Engineer: The target is an RTX toxin-activating lysine-acyltransferase from Alphaproteobacteria. Its site spans strands, helices and loops, and our design is a 63-residue minibinder.

Target: MTDTNPAPKTVAQMLGEITWLMTQSPIHKQLFIGDLEWFAMPAILVEQFRIFYGPNSPAAVALWAMVSEDTEERLKAGANKLRADEWQGGDRPWLIELIAPFGAQDEILADLSNTVFGGKPFSFHTATPDGQRVVKVYEAAEPSTLN

Starting binder: SEEITDEDLEKAAQIYFVVRMAKERGDAAALRRFLRNIPASFTSQIRGAFRRYIRKMIAEVEQ

Computed backbone of the complex, before any changes:
Amino acid sequence: MTDTNPAPKTVAQMLGEITWLMTQSPIHKQLFIGDLEWFAMPAILVEQFRIFYGPNSPAAVALWAMVSEDTEERLKAGANKLRADEWQGGDRPWLIELIAPFGAQDEILADLSNTVFGGKPFSFHTATPDGQRVVKVYEAAEPSTLN
Amino acid sequence: SEEITDEDLEKAAQIYFVVRMAKERGDAAALRRFLRNIPASFTSQIRGAFRRYIRKMIAEVEQ
Repeated sequence: MTDTNPAPKTVAQMLGEITWLMTQSPIHKQLFIGDLEWFAMPAILVEQFRIFYGPNSPAAVALWAMVSEDTEERLKAGANKLRADEWQGGDRPWLIELIAPFGAQDEILADLSNTVFGGKPFSFHTATPDGQRVVKVYEAAEPSTLN
Repeated sequence: SEEITDEDLEKAAQIYFVVRMAKERGDAAALRRFLRNIPASFTSQIRGAFRRYIRKMIAEVEQ
């Protein structure tokens, strides 16, 4: 079955929406346009991203990777940048970045858990209240088995 | 002190990402811009941690 309507977005259109979201984030607007080549393009090209839409515009974007053990150890140690081949380098799921300048992060994480990761745990960076960067694992709640 | 949500902590972690990128480029001007523009919505503890981290990155770039 072919796509009916609307037509699939091009890479340039998707990059434009991601870039627009970055301008709405006080943190991400400080990246350079050149950073898009390593920051977003690998995820777009391997289709490991999702744009979430609000009523009138994009509202959020998630970029994820399936990494090797070696890449995971580098991420845990504070690495920030993946080589293009590391985005599909293994079977360890990582949410690399979530740009959600308008909120709803918990709902987005739950949606990714259900629709991308199939309920399997995935890792991402967060912080402690005293400002230390740490790794958190998202784990879906198990459903009841008594039905 | 201030109420901190998980969402606030996740946004705070993004600062380390963008600061590290400026440091890897050797861009002390960008690092000083981050230092001046730490969002006031973060707690004083988190803002203090960011200032220390950014100053360390500036020192590494300029040494």

Analyst: The structures are modelled, and every effect on binding is an estimate untested by experiment. Each round builds on the parent, the best design so far.

Engineer: First comes K11M+R25P, in binder helix 1. Lys11 grazes target Ile27 and Ala100, while Arg25 rests on target Phe32 and pairs with Asp35. Improvement or regression?

Analyst: A large predicted regression, with no reliable placement. Proline may disrupt the helix, though either swap could be responsible.

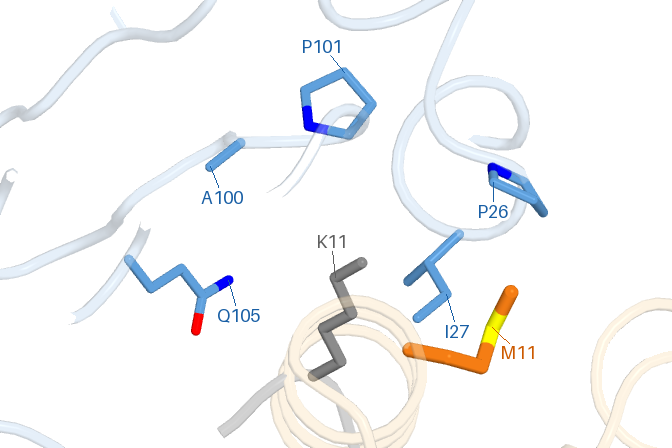
K11M overlaid on the parent's pose near target Ile27 and Ala100, with the old side chain gray, the new orange and target residues blue. These views use one predicted model apiece and draw its polar contacts as dashes; only those that persist from model to model count as bonds in the text.

Engineer: R25V alone replaces that partner of target Phe32 and Asp35. Better, worse or the same?

Analyst: Far worse in prediction, with no settled pose. Like proline, valine lacks arginine's reach and charge, which may explain both results.

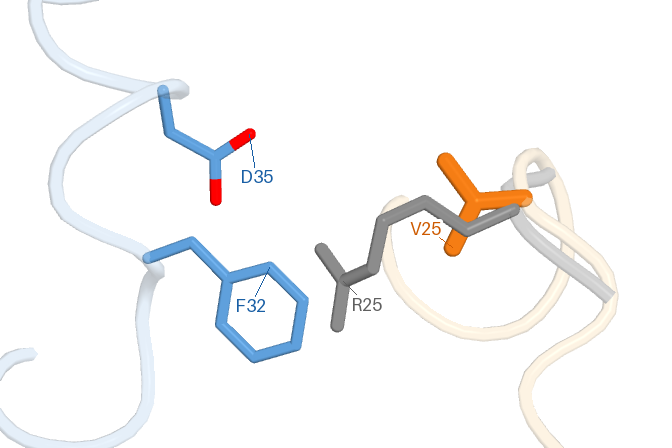
R25V overlaid near target Phe32 and Asp35.

Engineer: I15K+R20K+Q45R changes helices 1 and 3 where they touch target Ile27, Asn80 and Asp130, respectively. How does it bind?

Analyst: Much more weakly, by prediction, and its position is uncertain. Lysine may suit hydrophobic target Ile27 poorly, but that swap isn't isolated.

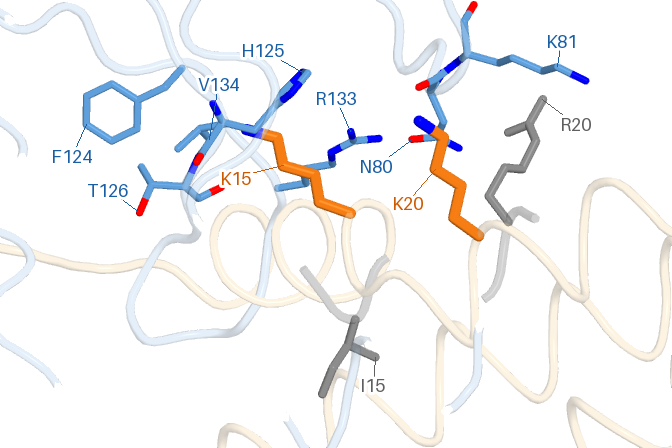
R20K and I15K overlaid, with target Asn80 and Arg133.

Engineer: Binder Met21 lies against target Leu31, Trp38 and Asn80. Is M21Q an improvement or a regression?

Analyst: A large computed regression, without a dependable pose. Glutamine is similar in length but probably too polar for that patch.

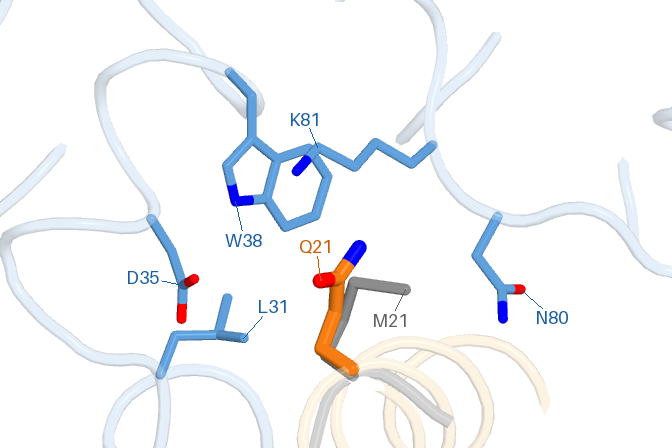
M21Q overlaid near target Leu31, Trp38 and Asn80.

Engineer: F17R replaces a ring midway along helix 1 that touches target Trp38, Phe39 and Asn80. Better, worse or unchanged?

Analyst: Far better in prediction, so it becomes the parent. Arginine forms a salt bridge with target Glu97 and hydrogen-bonds to Asn80's backbone. Those bonds apparently outweigh having the target's positive Arg133 nearby.

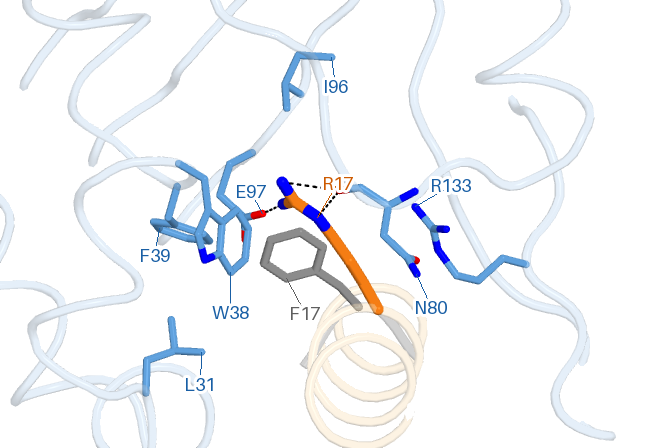
F17R with target Asn80, Glu97 and Arg133.

Engineer: Binder Glu10, earlier in that helix, touches target Phe124, hydrogen-bonds to Gln105 and Thr126, and pairs with Lys136. How does E10V bind?

Analyst: More tightly, as modelled, and it carries forward. Valine contacts target Gln105 and Phe124, while its backbone still bonds to Thr126. An uncharged residue may suit this spot, despite the lost salt bridge.

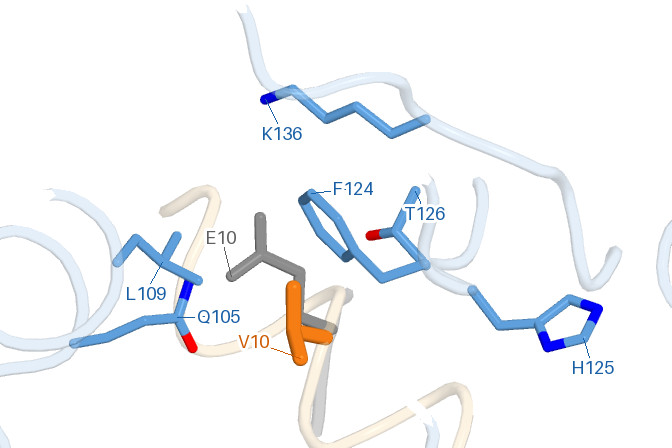
E10V with target Gln105, Phe124 and Lys136.

Engineer: Near the binder's N-terminus, Ile4 touches target Pro129 and Asp6 pairs with target Lys136. Binder Tyr16 meets target Gly131 and Arg133. Does I4F+D6Y+Y16T improve or regress?

Analyst: It regresses sharply in prediction, leaving no trustworthy pose. Losing the salt bridge could contribute, but the swaps can't be separated.

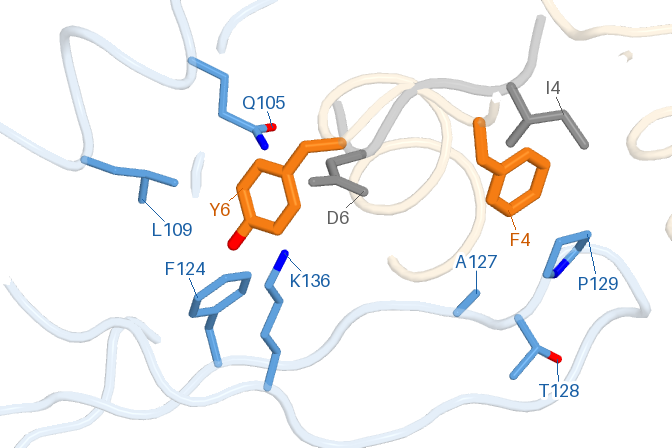
D6Y and I4F overlaid near target Pro129 and Lys136.

Engineer: Binder Gln14 brushes target Ile27 and Glu97, Arg17 pairs with that glutamate, and Ala49 in helix 3 touches target Asp130. Is Q14F+R17E+A49L better, worse or the same?

Analyst: Predicted to be far worse, with no clear placement. Binder Glu17 would plausibly repel target Glu97, though added bulk elsewhere may also hurt.

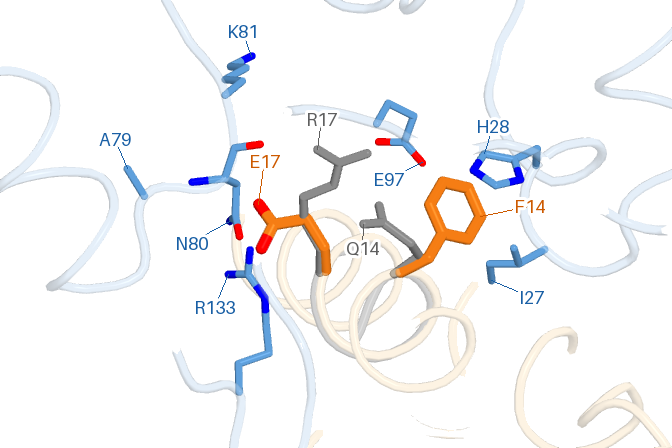
Q14F and R17E overlaid near target Ile27 and Glu97.

Engineer: P39V alters a binder loop where it rests on target Pro26. Describe its binding.

Analyst: Expected binding is much weaker, and the pose is unresolved. Proline's rigidity may hold that loop in shape.

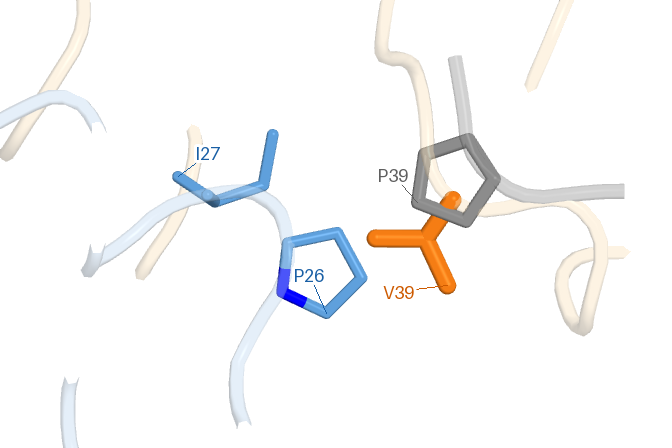
P39V with target Pro26 and Ile27.

Engineer: R17I replaces the arginine contacting target Asn80, Glu97 and Arg133. Improvement or regression?

Analyst: A large modelled regression, with no convincing pose. Isoleucine, like phenylalanine, cannot pair with target Glu97, suggesting that positive charge matters here.

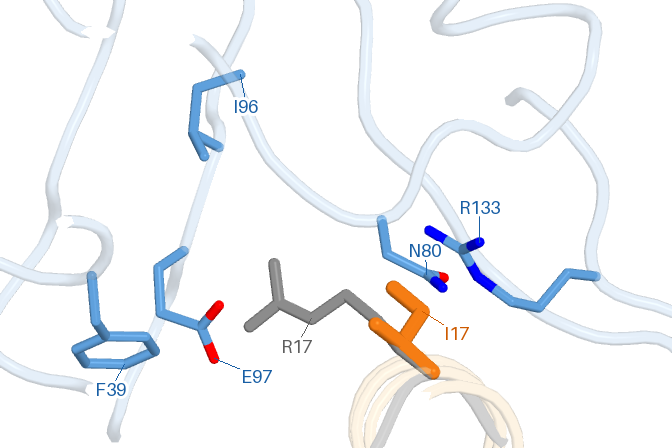
R17I overlaid near target Asn80 and Glu97.

Engineer: Now K11M comes alone. Binder Lys11 only skims target Ala100. Better, worse or the same?

Analyst: Far worse, the prediction says. Methionine skims the same residue, but the binder shifts, and its Glu7 loses contact with target Gln105. A lightly touching position can apparently still matter.

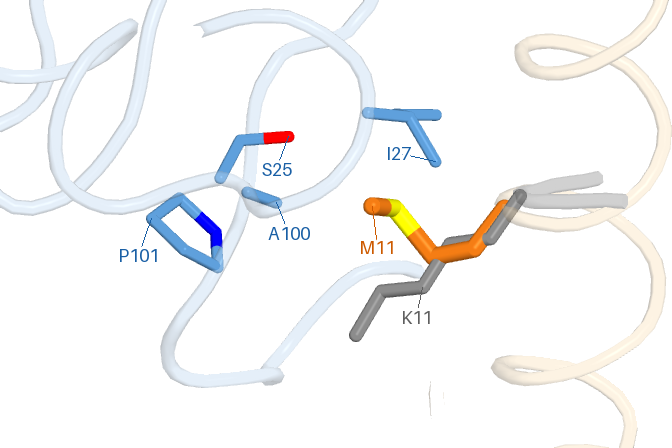
K11M with target Ile27 and Ala100.

Engineer: V10F enlarges the side chain lying against target Gln105 and Phe124. How does binding compare?

Analyst: Predicted binding is about equal, so the parent stays. The ring also reaches target Leu95 and Leu98, while binder Glu24 loses a hydrogen bond to target Asn80. Extra contact need not bring a gain.

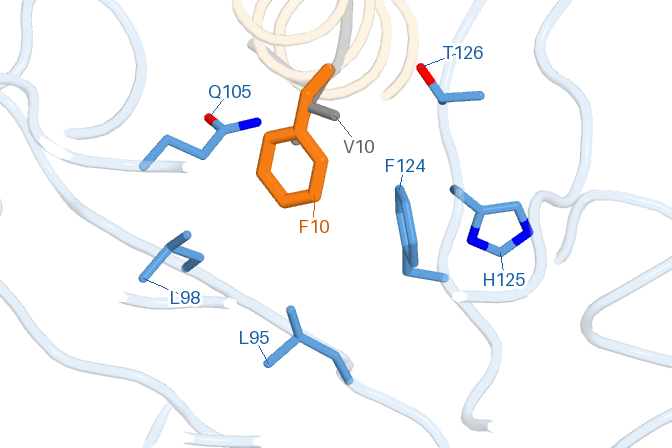
V10F with target Leu95, Leu98 and Phe124.

Engineer: K11A shortens the lysine beside target Ala100. Is that an improvement or a regression?

Analyst: A large predicted regression. Alanine grazes target Gln105, and binder Glu7 sits near the similarly charged target Asp106. Both replacements remove a positive charge, a possible cause, though lysine's own contacts don't explain the loss.

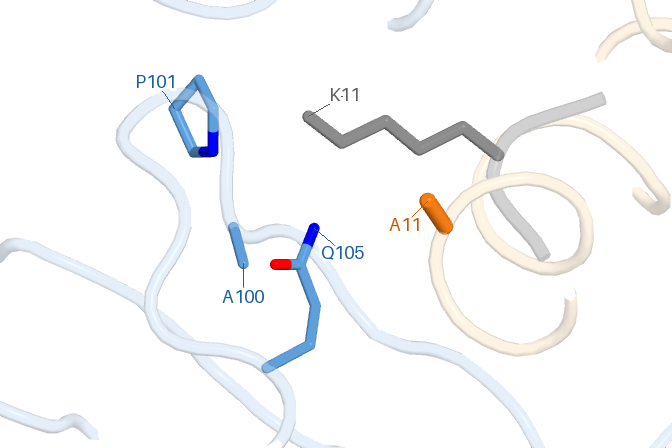
K11A with target Ala100 and Gln105.

Engineer: Asp27, in a binder loop, makes faint contact with target Phe32. Is D27F better, worse or unchanged?

Analyst: Far worse as computed, although the rings now meet. Binder Arg20 loses a hydrogen bond to the backbone of target Gly78. Perhaps the loop needs aspartate; the contacts leave it unclear.

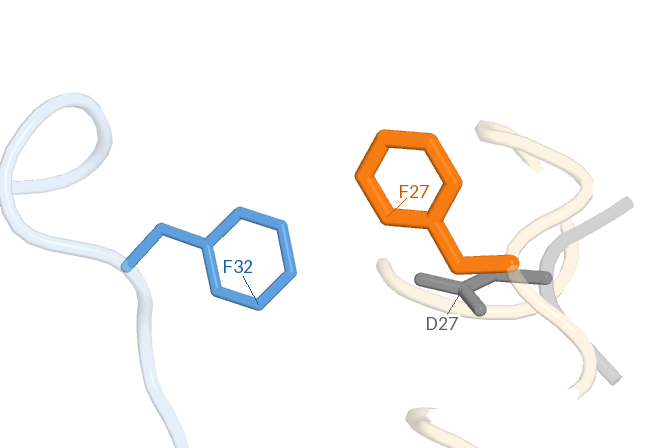
D27F with target Phe32.

Engineer: Binder Tyr16 leans on target Gly131 and Arg133, while Tyr53 in binder helix 3 has no lasting contact. How does Y16E+Y53I bind?

Analyst: More tightly in the model, making it the parent. Glu16 forms a salt bridge with target Arg133, and Ile53 reaches target Gly131. Either could supply the gain.

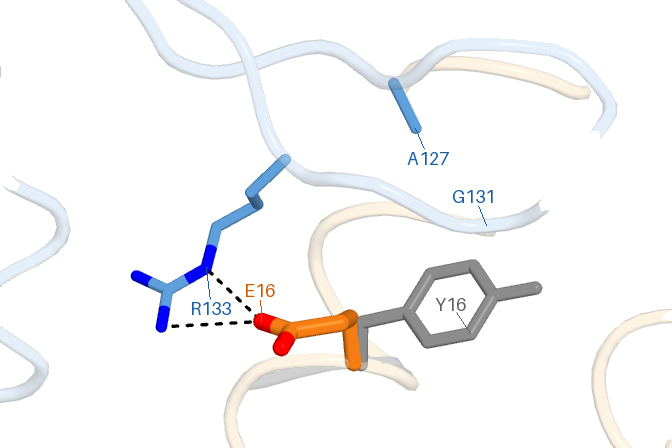
Y16E with target Gly131 and Arg133.

Engineer: E16D shortens that partner of target Arg133. Improvement or regression?

Analyst: A large computed regression. The salt bridge survives, but the binder moves and its Leu9 loses a backbone hydrogen bond with target Ala127. The shorter side chain may pull the helix out of place.

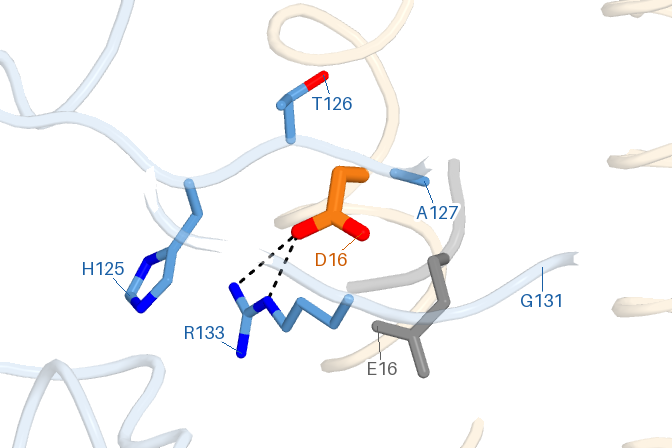
E16D with target Thr126, Ala127 and Arg133.

Engineer: Binder Val10 touches target Gln105 and Phe124, Ile15 meets target Ile27, and Phe34 in helix 2 meets target Gln30. Is V10T+I15F+F34L better, worse or the same?

Analyst: Predicted to be better, and all three carry forward. Thr10 hydrogen-bonds to target Gln105, while Phe15 and Leu34 keep the old partners. Binder Lys11 also bonds to the backbone of target Ala100. These bonds may help, but no single swap earns the credit.

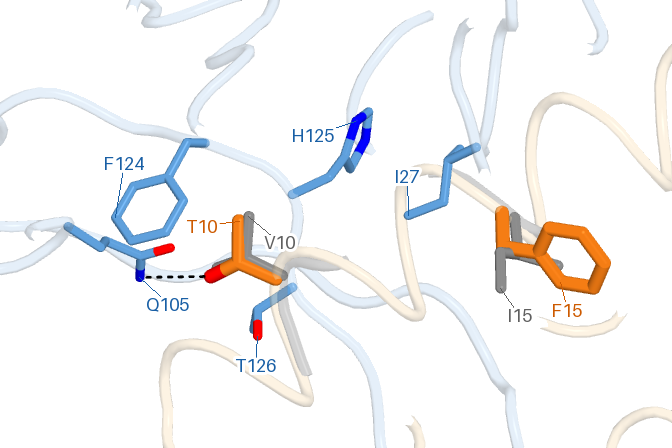
V10T and I15F with target Ile27 and Gln105.

Engineer: Binder Leu9 contacts target Ala127 and Pro129, bonding backbone to backbone with Ala127. How does L9P bind?

Analyst: More weakly, by prediction, so the parent stays. Proline touches target Phe124 instead. It has no backbone amide hydrogen to donate, which probably explains the lost bond.

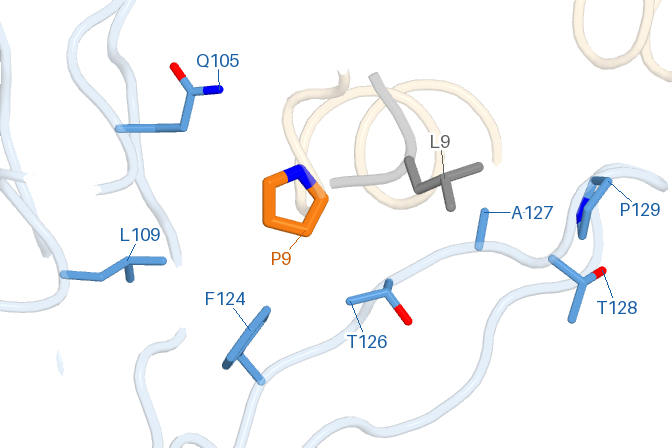
L9P with target Phe124, Ala127 and Pro129.

Engineer: Which design leads overall?

Analyst: The one carrying E10T+I15F+Y16E+F17R+F34L+Y53I, predicted to bind far better than the start.

Its sequence: SEEITDEDLTKAAQFERVVRMAKERGDAAALRRLLRNIPASFTSQIRGAFRRIIRKMIAEVEQ

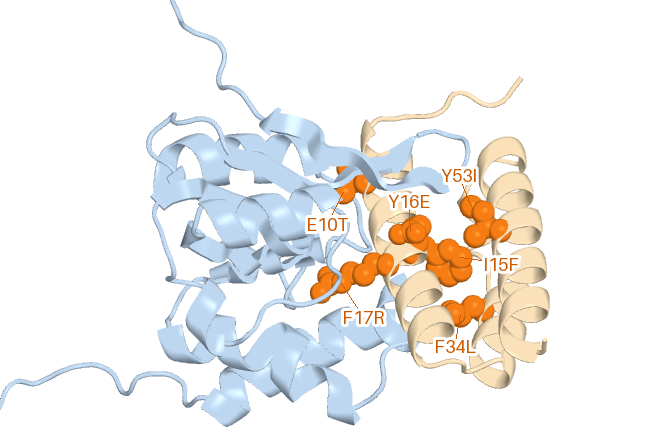
The final complex, with the target pale blue, the binder pale orange and side chains that differ from the start as orange spheres.

Engineer: What does this target want from a binder?

Analyst: The predictions favor an interface carried by helix 1, with charges matched in sign and reach: Arg17 for target Glu97, and Glu16 for target Arg133. They favor hydrophobic side chains at binder positions 15 and 21, against target Ile27 and Trp38, and a Leu9 backbone free to bond with target Ala127. Binder position 10 suits uncharged residues of varied size.

They also favor keeping binder Lys11 and Arg25, and the loop residues Asp27 and Pro39, however modest their contacts look. They argue against proline at binder position 9, a shorter acid at 16, a hydrophobic residue at 17, glutamine at 21 and a ring at 27.